Pairing a nanobody loop with a strand of a DUF5615 protein

An exposed β-strand poses a chemical problem for a binder. Its backbone groups give up water readily only when offered other hydrogen-bond partners, and the incoming chain must also accommodate the greasy and charged side chains around them. The target here, a DUF5615 domain-containing protein from Cytophagales, presented such a strand beside a helix. All structures and binding outcomes described here came from computation rather than experiment.

Target sequence: MLMLILDAHIPPGLALWITSTFNLECYSAVYLNLRDSNDRENFFAAREKNAIVITKDDDFVSLLNRHGAPPKVIWLTCGNTSKNRLREIFEKNLFRAIQLLETTDLVEITGH

Starting nanobody: QVQLVESGGGLVQAGGSLRLSCAASGFTLSRYTVAWFRRAPGKEREFVAAISESLGLIYYADSVKGRFTISRDHAKNTVSLQMNSLRPEDTAVYYCAASRGVSVDGYYSGRFLYWGQGTRVTVSA

Modelled complex:
Amino acid sequence: MLMLILDAHIPPGLALWITSTFNLECYSAVYLNLRDSNDRENFFAAREKNAIVITKDDDFVSLLNRHGAPPKVIWLTCGNTSKNRLREIFEKNLFRAIQLLETTDLVEITGH
Amino acid sequence: QVQLVESGGGLVQAGGSLRLSCAASGFTLSRYTVAWFRRAPGKEREFVAAISESLGLIYYADSVKGRFTISRDHAKNTVSLQMNSLRPEDTAVYYCAASRGVSVDGYYSGRFLYWGQGTRVTVSA
């Protein structure tokens, strides 16, 4: 029921890991053939799917502010991090971030 | 039209208290992260405190922890900052700001889109 899309800047292998670890439906934008799409095209594609987008890109946050949800957005501001560090951040925060999206359209995960 | 208006500033002696209020019109603050910032003369604006509705998350700058309390009144659509044990270095113009985003593990670090005009607080020695 709940669908997550990882922005192309996030390692694509994390989509499978999230799917198996959290029992969620998670896809990478790379697998959705959105590699050559601009942020605006990806935003409206995510809207069509009623997905939650996980992104590091503040331009995507700007699109949300301008156009509203859907999609809802999880914004990672943890900087450049290893795949292992991203797993730790998601283990700690992902379910709570999804819960918060019930009452807001944008959740930041700082990694702190 | 969305507006934030601060009130409650003034002159107070060191050790005293003030209560600032931030009132919103044109929208409901309950869906927003509301933060207080301050700017002392000749200095950059700095974060003071924030409250996020969804989790009841409250964050304070280290310089004000234990002295300031941020709270929300849903019926009045306001956010207040109770400032106790005031010091001369708390002298600043205090701004209320609101953002639609929340942070799960910190205060929201993105842009605050709505800002009040500010209320002046002066703490005399």

Numbering is sequential along each chain, not by an antibody scheme, and residues belong to the nanobody unless assigned to the target. In the starting model, the CDR3 loop paired its backbone with target L106 and E108 through V102 and V104. The V104 side chain lay among target N93, R96, L100 and I109, while D105 hydrogen-bonded to target T110 and G111, and S109 to target E108. Each variant was compared with the reference, the best design up to that point, and its changes were kept only if it became the new reference.

The first variant, R100S with V102M, came out behind in the prediction. R100 had made a backbone hydrogen bond to target T104, and V102 had rested against target T104 and V107. Valine's branched side chain favors an extended strand, so methionine may have supported the pairing less well. The variant could not be placed reliably, however, and neither change could be singled out.

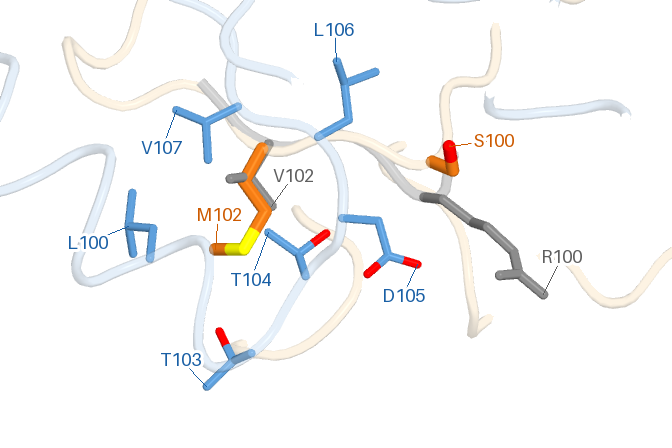
V102M and R100S near target L100, T104, L106 and V107, with old side chains in gray, new ones in orange and target residues in blue. Dashes in these pictures mark polar contacts in a single prediction; the description keeps to bonds found in a majority of the models.

With Y107T, the modelled interface improved greatly, and this variant became the reference. The tyrosine had only grazed target E108, whereas threonine settled against target T110 and H112. Elsewhere, R111 gained a salt bridge to target D58 and contact with target W75, and S109 reached target T77, although V102, S103 and Y108 gave up some contacts. The smaller side chain probably let the loop seat differently, spreading the benefit beyond its own position.

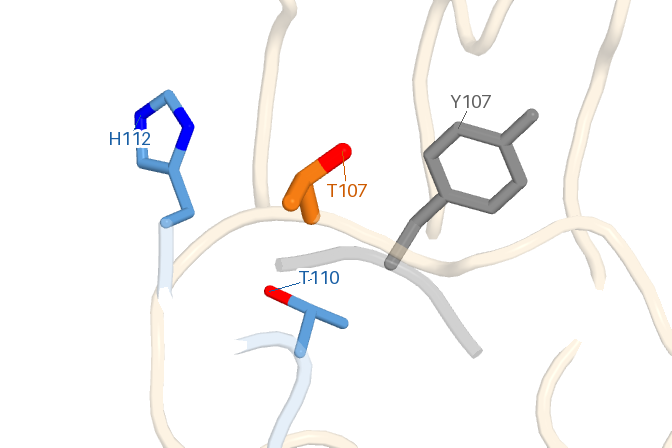
Y107T beside target T110 and H112.

Combining G101I and L113F made the modelled interaction much weaker. Both positions had been marginal at the interface; now isoleucine lay against target W75, L106 and E108, and phenylalanine against target V61, S62 and N65. S54 also gained a hydrogen bond to target T103, while V104 lost contact with target L100. The added bulk may have shifted the loop, but these contacts did not clearly explain so large a loss.

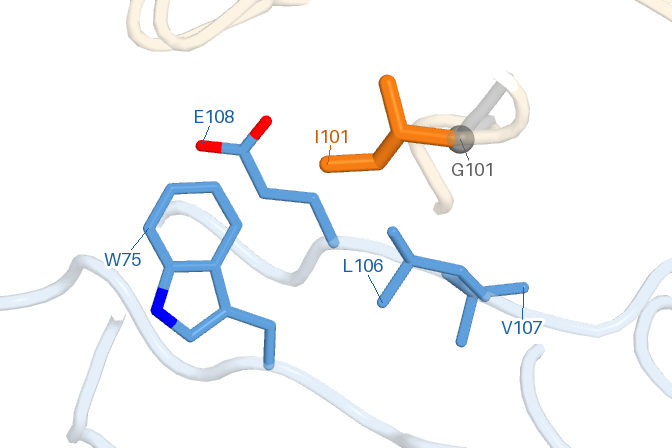
G101I beside target W75, L106, V107 and E108.

The variant carrying L55Q, R100N, S103K and R111L fell far behind in the prediction and had no dependable placement. L55, in CDR2, had touched target T103, and R111 had paired with target D58. Leucine cannot form that salt bridge, a plausible cost, though the other changes may have contributed.

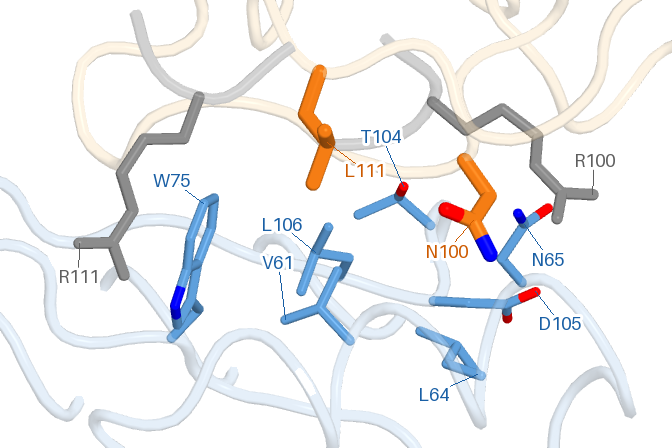
R100N and R111L with target V61, N65, W75, T104 and L106.

When R100S was tried alone, the modelled interface deteriorated. Serine kept the backbone hydrogen bond to target T104 and even added a hydrogen bond to target N65, so the contacts did not account for the result.

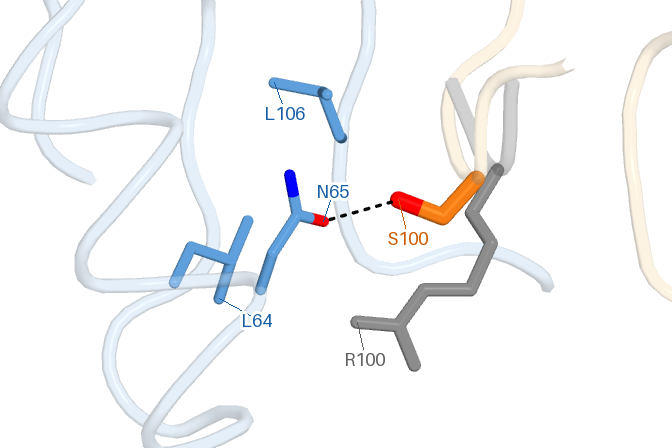
R100S near target L64, N65 and L106.

Together, L29F, R31G, R100K and G101I came out ahead in the prediction, and all four entered the reference. Positions 29 and 31, in CDR1, made no lasting target contact before or after. Lysine at 100 lost the backbone bond to target T104 and only brushed target L106. Isoleucine at 101 covered target W75, L106 and E108, which glycine had no side chain to do, and V102 gained contact with target T104. Burial of that largely nonpolar patch was a plausible benefit, but no variant isolated G101I, and it had already appeared in a losing pair.

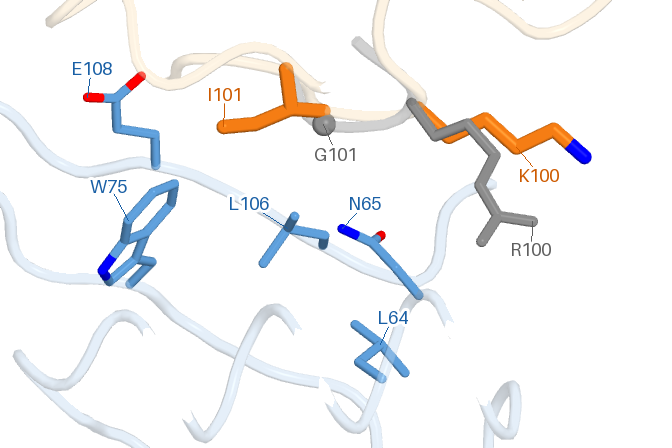
G101I and R100K with target N65, W75, L106 and E108.

E53G left the modelled interaction much weaker. Neither glutamate nor glycine at this CDR2 position steadily touched the target, and V104 actually gained contact with target A97 and V107. The contacts offered no explanation, although a flexible glycine might have unsettled the nanobody's own loops.

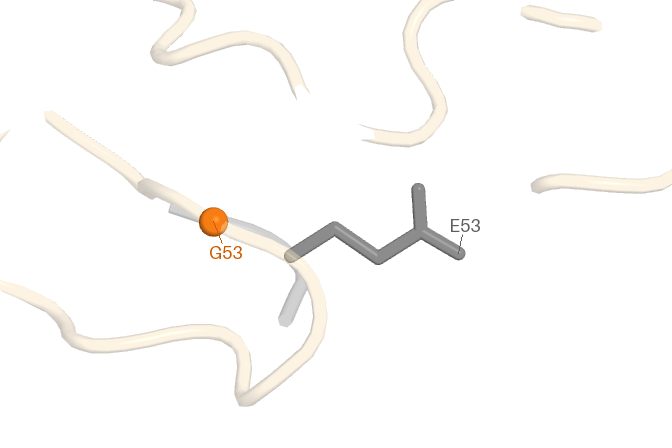
E53G, with no target residue close enough to be drawn.

With I101L, Y108E, R111N and L113V, the modelled interface deteriorated sharply, and the binding arrangement became uncertain. R111N removed the charge that had met target D58, and I101L reshaped the side chain covering target W75 and L106. Y108E put an acid at a position that had skimmed target E108, possibly causing repulsion. Their effects could not be separated.

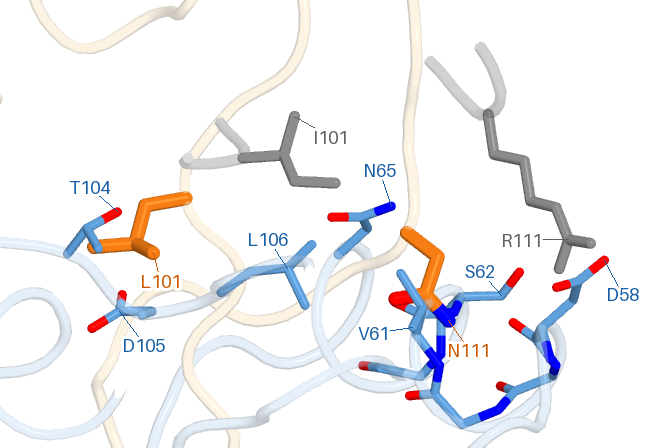
R111N and I101L, laid onto the earlier design's pose, with target D58, V61, N65 and L106.

The pair V104Y and R111F came out far behind in the prediction, with no trustworthy pose. Valine had fitted between the target's helix and strand, among target N93, R96, L100 and I109, where tyrosine may have been too large. Phenylalanine at 111 could in principle have lain against target W75, but had no charge to offer target D58.

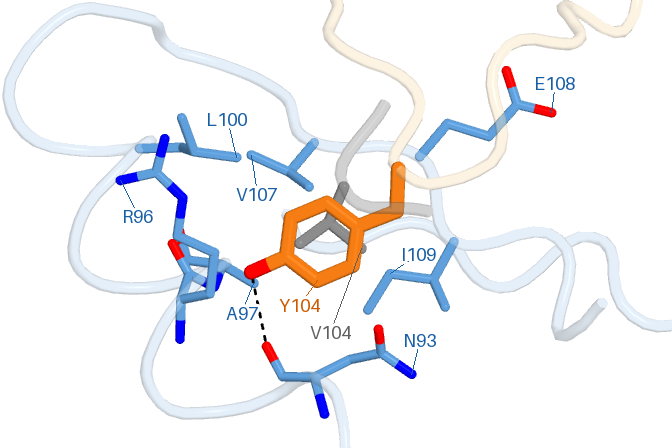
V104Y among target N93, R96, L100 and I109.

L113F on its own weakened the modelled interaction. Leucine had scarcely reached target N65, whereas the ring pressed against target V61 and N65, and V104 added contacts with target A97, V107 and E108. More contact was therefore no guarantee of a better prediction; accommodating the ring there may have strained the loop.

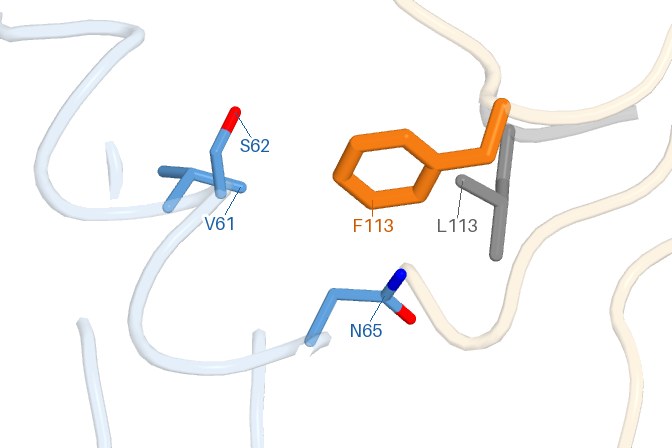
L113F beside target V61, S62 and N65.

L57R with S103G caused a large deterioration in the modelled interface. Leucine 57 had sat at the fringe of target R96 and L100, and its replacement brought a positive charge close to that target arginine. Position 103 remained peripheral, but glycine may have loosened the backbone between the strand-pairing valines. Repulsion, flexibility or both could have outweighed the extra contacts that V104 made.

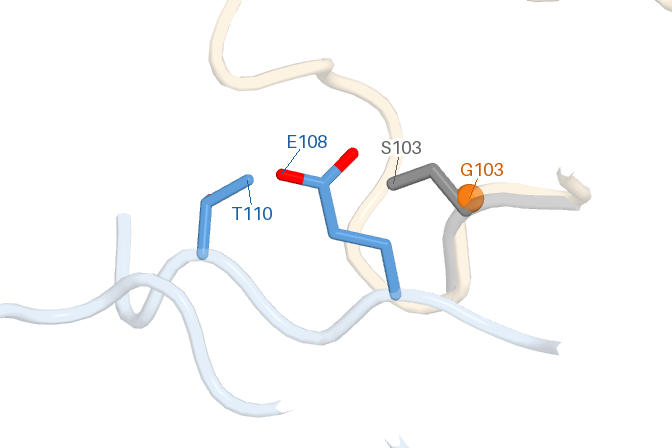
S103G near target E108 and T110.

A variant with I101N, S103N, S109P and R111I fell far behind in the prediction and could not be positioned with confidence. Proline lacks both the hydroxyl and the backbone NH of serine, which had hydrogen-bonded to target E108. Asparagine at 101 was a polar substitute on a greasy patch, and isoleucine at 111 could not pair with target D58. Any of these might have mattered.

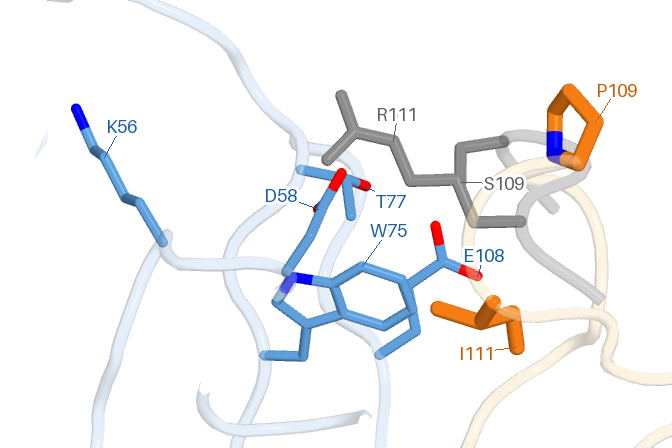
R111I and S109P, laid onto the earlier design's pose, with target D58, W75, T77 and E108.

The modelled interaction became much weaker with V104L, T107G, Y108F and F112I, and no reliable complex emerged. Glycine removed the side chain that had met target T110 and H112, while leucine may have fitted poorly in valine's niche. Y108 and F112 had made little or no target contact, though changing them could have altered the loop's shape.

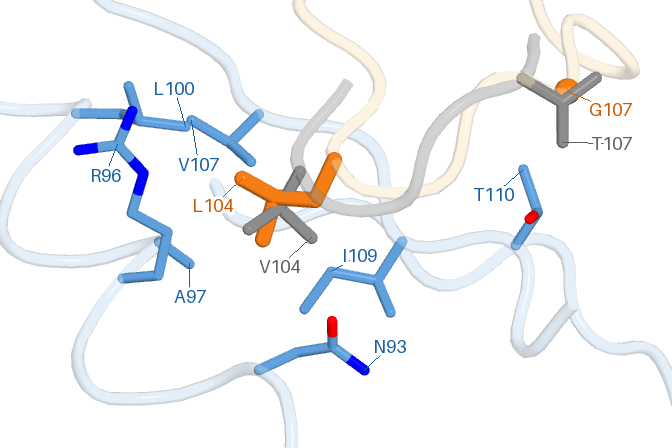
V104L and T107G with target N93, R96, L100, I109 and T110.

With F112G and L113F, the modelled interaction grew stronger, and both changes joined the reference. F112 had made no steady target contact, and glycine only grazed target W75. The new F113 lost even leucine's light touch on target N65. The gains lay elsewhere: Y59 and the V104 backbone hydrogen-bonded to target R96, and V104 reached target A97, while S109 left target T77. Since L113F alone had lost against the same reference, removing the neighboring ring apparently changed its effect, perhaps by letting the base of the loop rearrange.

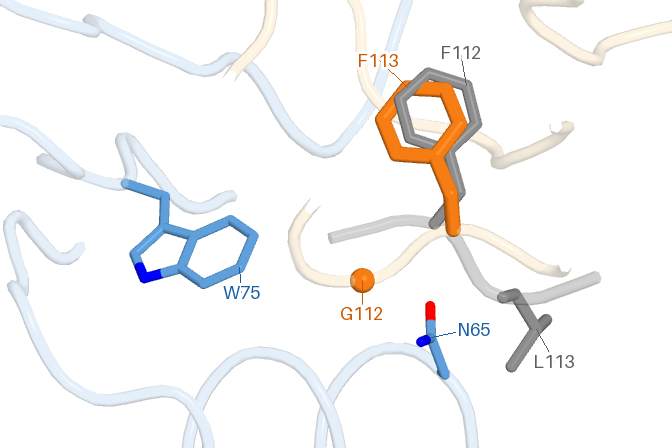
F112G and L113F with target N65 and W75.

V102N with D105L came out far behind in the prediction, leaving the pose unresolved. V102 had lain against target L100 and T104, a setting probably less suited to asparagine. D105 had hydrogen-bonded to the backbone of target T110, G111 and H112 and to that threonine's side chain, a network that a leucine side chain cannot reproduce.

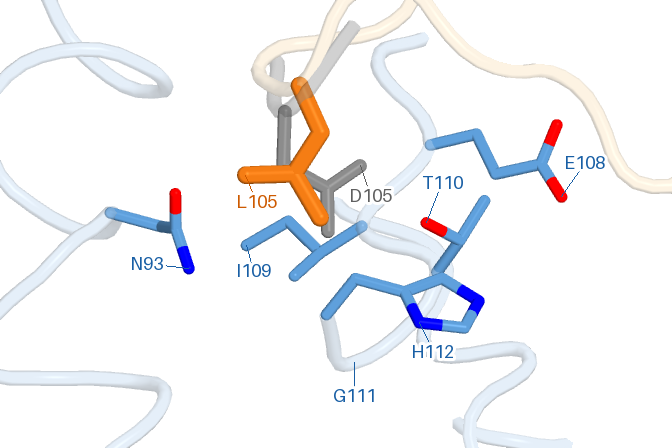
D105L beside target I109, T110, G111 and H112.

Under V104F and R111S, the modelled interface deteriorated greatly, and no credible placement was found. Phenylalanine probably crowded the space among target N93, R96, A97 and I109, and serine could not replace the salt bridge to target D58. As with V104Y and R111F, the two costs could not be told apart.

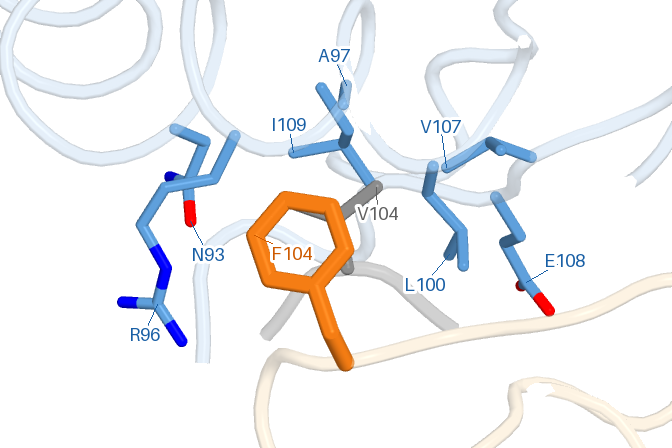
V104F among target N93, R96, A97, V107 and I109.

The combination I101P, V104E, T107I and S109H made the modelled interaction much weaker, without a settled pose. Proline may have distorted the backbone next to the paired strand, and glutamate introduced a charge where valine had been enclosed. The other changes replaced small hydroxyl-bearing residues with bulkier ones beside target T110, H112 and E108.

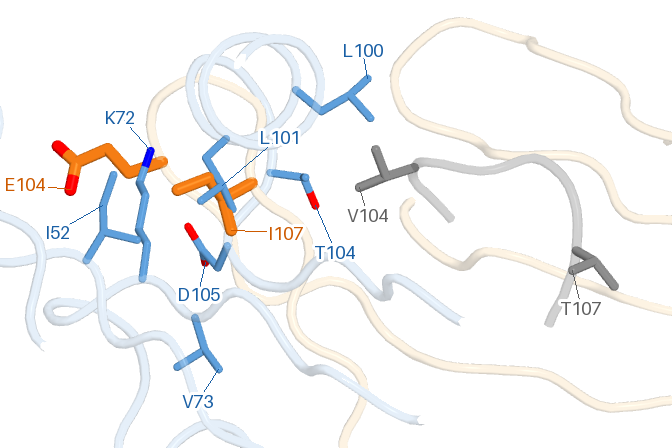
V104E and T107I, laid onto the earlier design's pose, with target K72, V73, L100, L101 and T104.

The best design overall carried L29F, R31G, R100K, G101I, Y107T, F112G and L113F. It came out far ahead of the starting nanobody in the prediction, and its interface was modelled with confidence.

Final nanobody: QVQLVESGGGLVQAGGSLRLSCAASGFTFSGYTVAWFRRAPGKEREFVAAISESLGLIYYADSVKGRFTISRDHAKNTVSLQMNSLRPEDTAVYYCAASKIVSVDGTYSGRGFYWGQGTRVTVSA

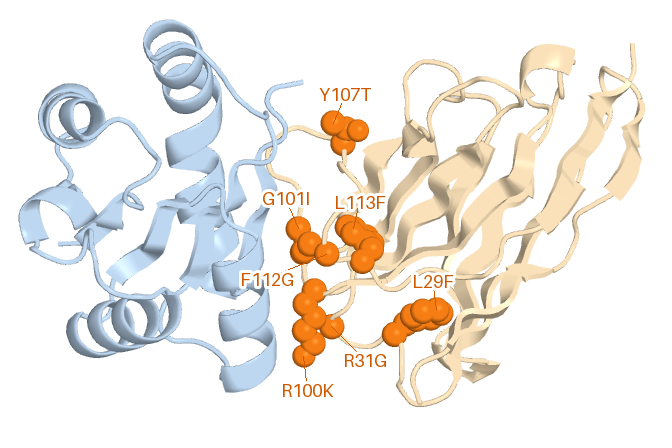
The whole final complex, with the target in pale blue, the nanobody in pale orange and side chains that differ from the start as orange spheres.

For this target, the predictions favored a CDR3 that paired its backbone with target L106 and E108 through compact valines at 102 and 104. Around that core, the preferred design placed isoleucine at 101 over target W75 and L106, aspartate at 105 against the backbone of target T110 to H112, and threonine rather than tyrosine at 107. Serine at 109 hydrogen-bonded to target E108, arginine at 111 paired with target D58, and tyrosine at 59 met target R96. Of these choices, only the one at 107 was tested alone; the rest were inferred from contacts and combined changes.

The predictions disfavored glycine at 53, serine at 100, and phenylalanine at 113 unless glycine preceded it. They also went against combinations that put bulk or charge at 104, removed the charge at 105 or 111, placed proline in the contacting loop, or brought a positive side chain close to target R96.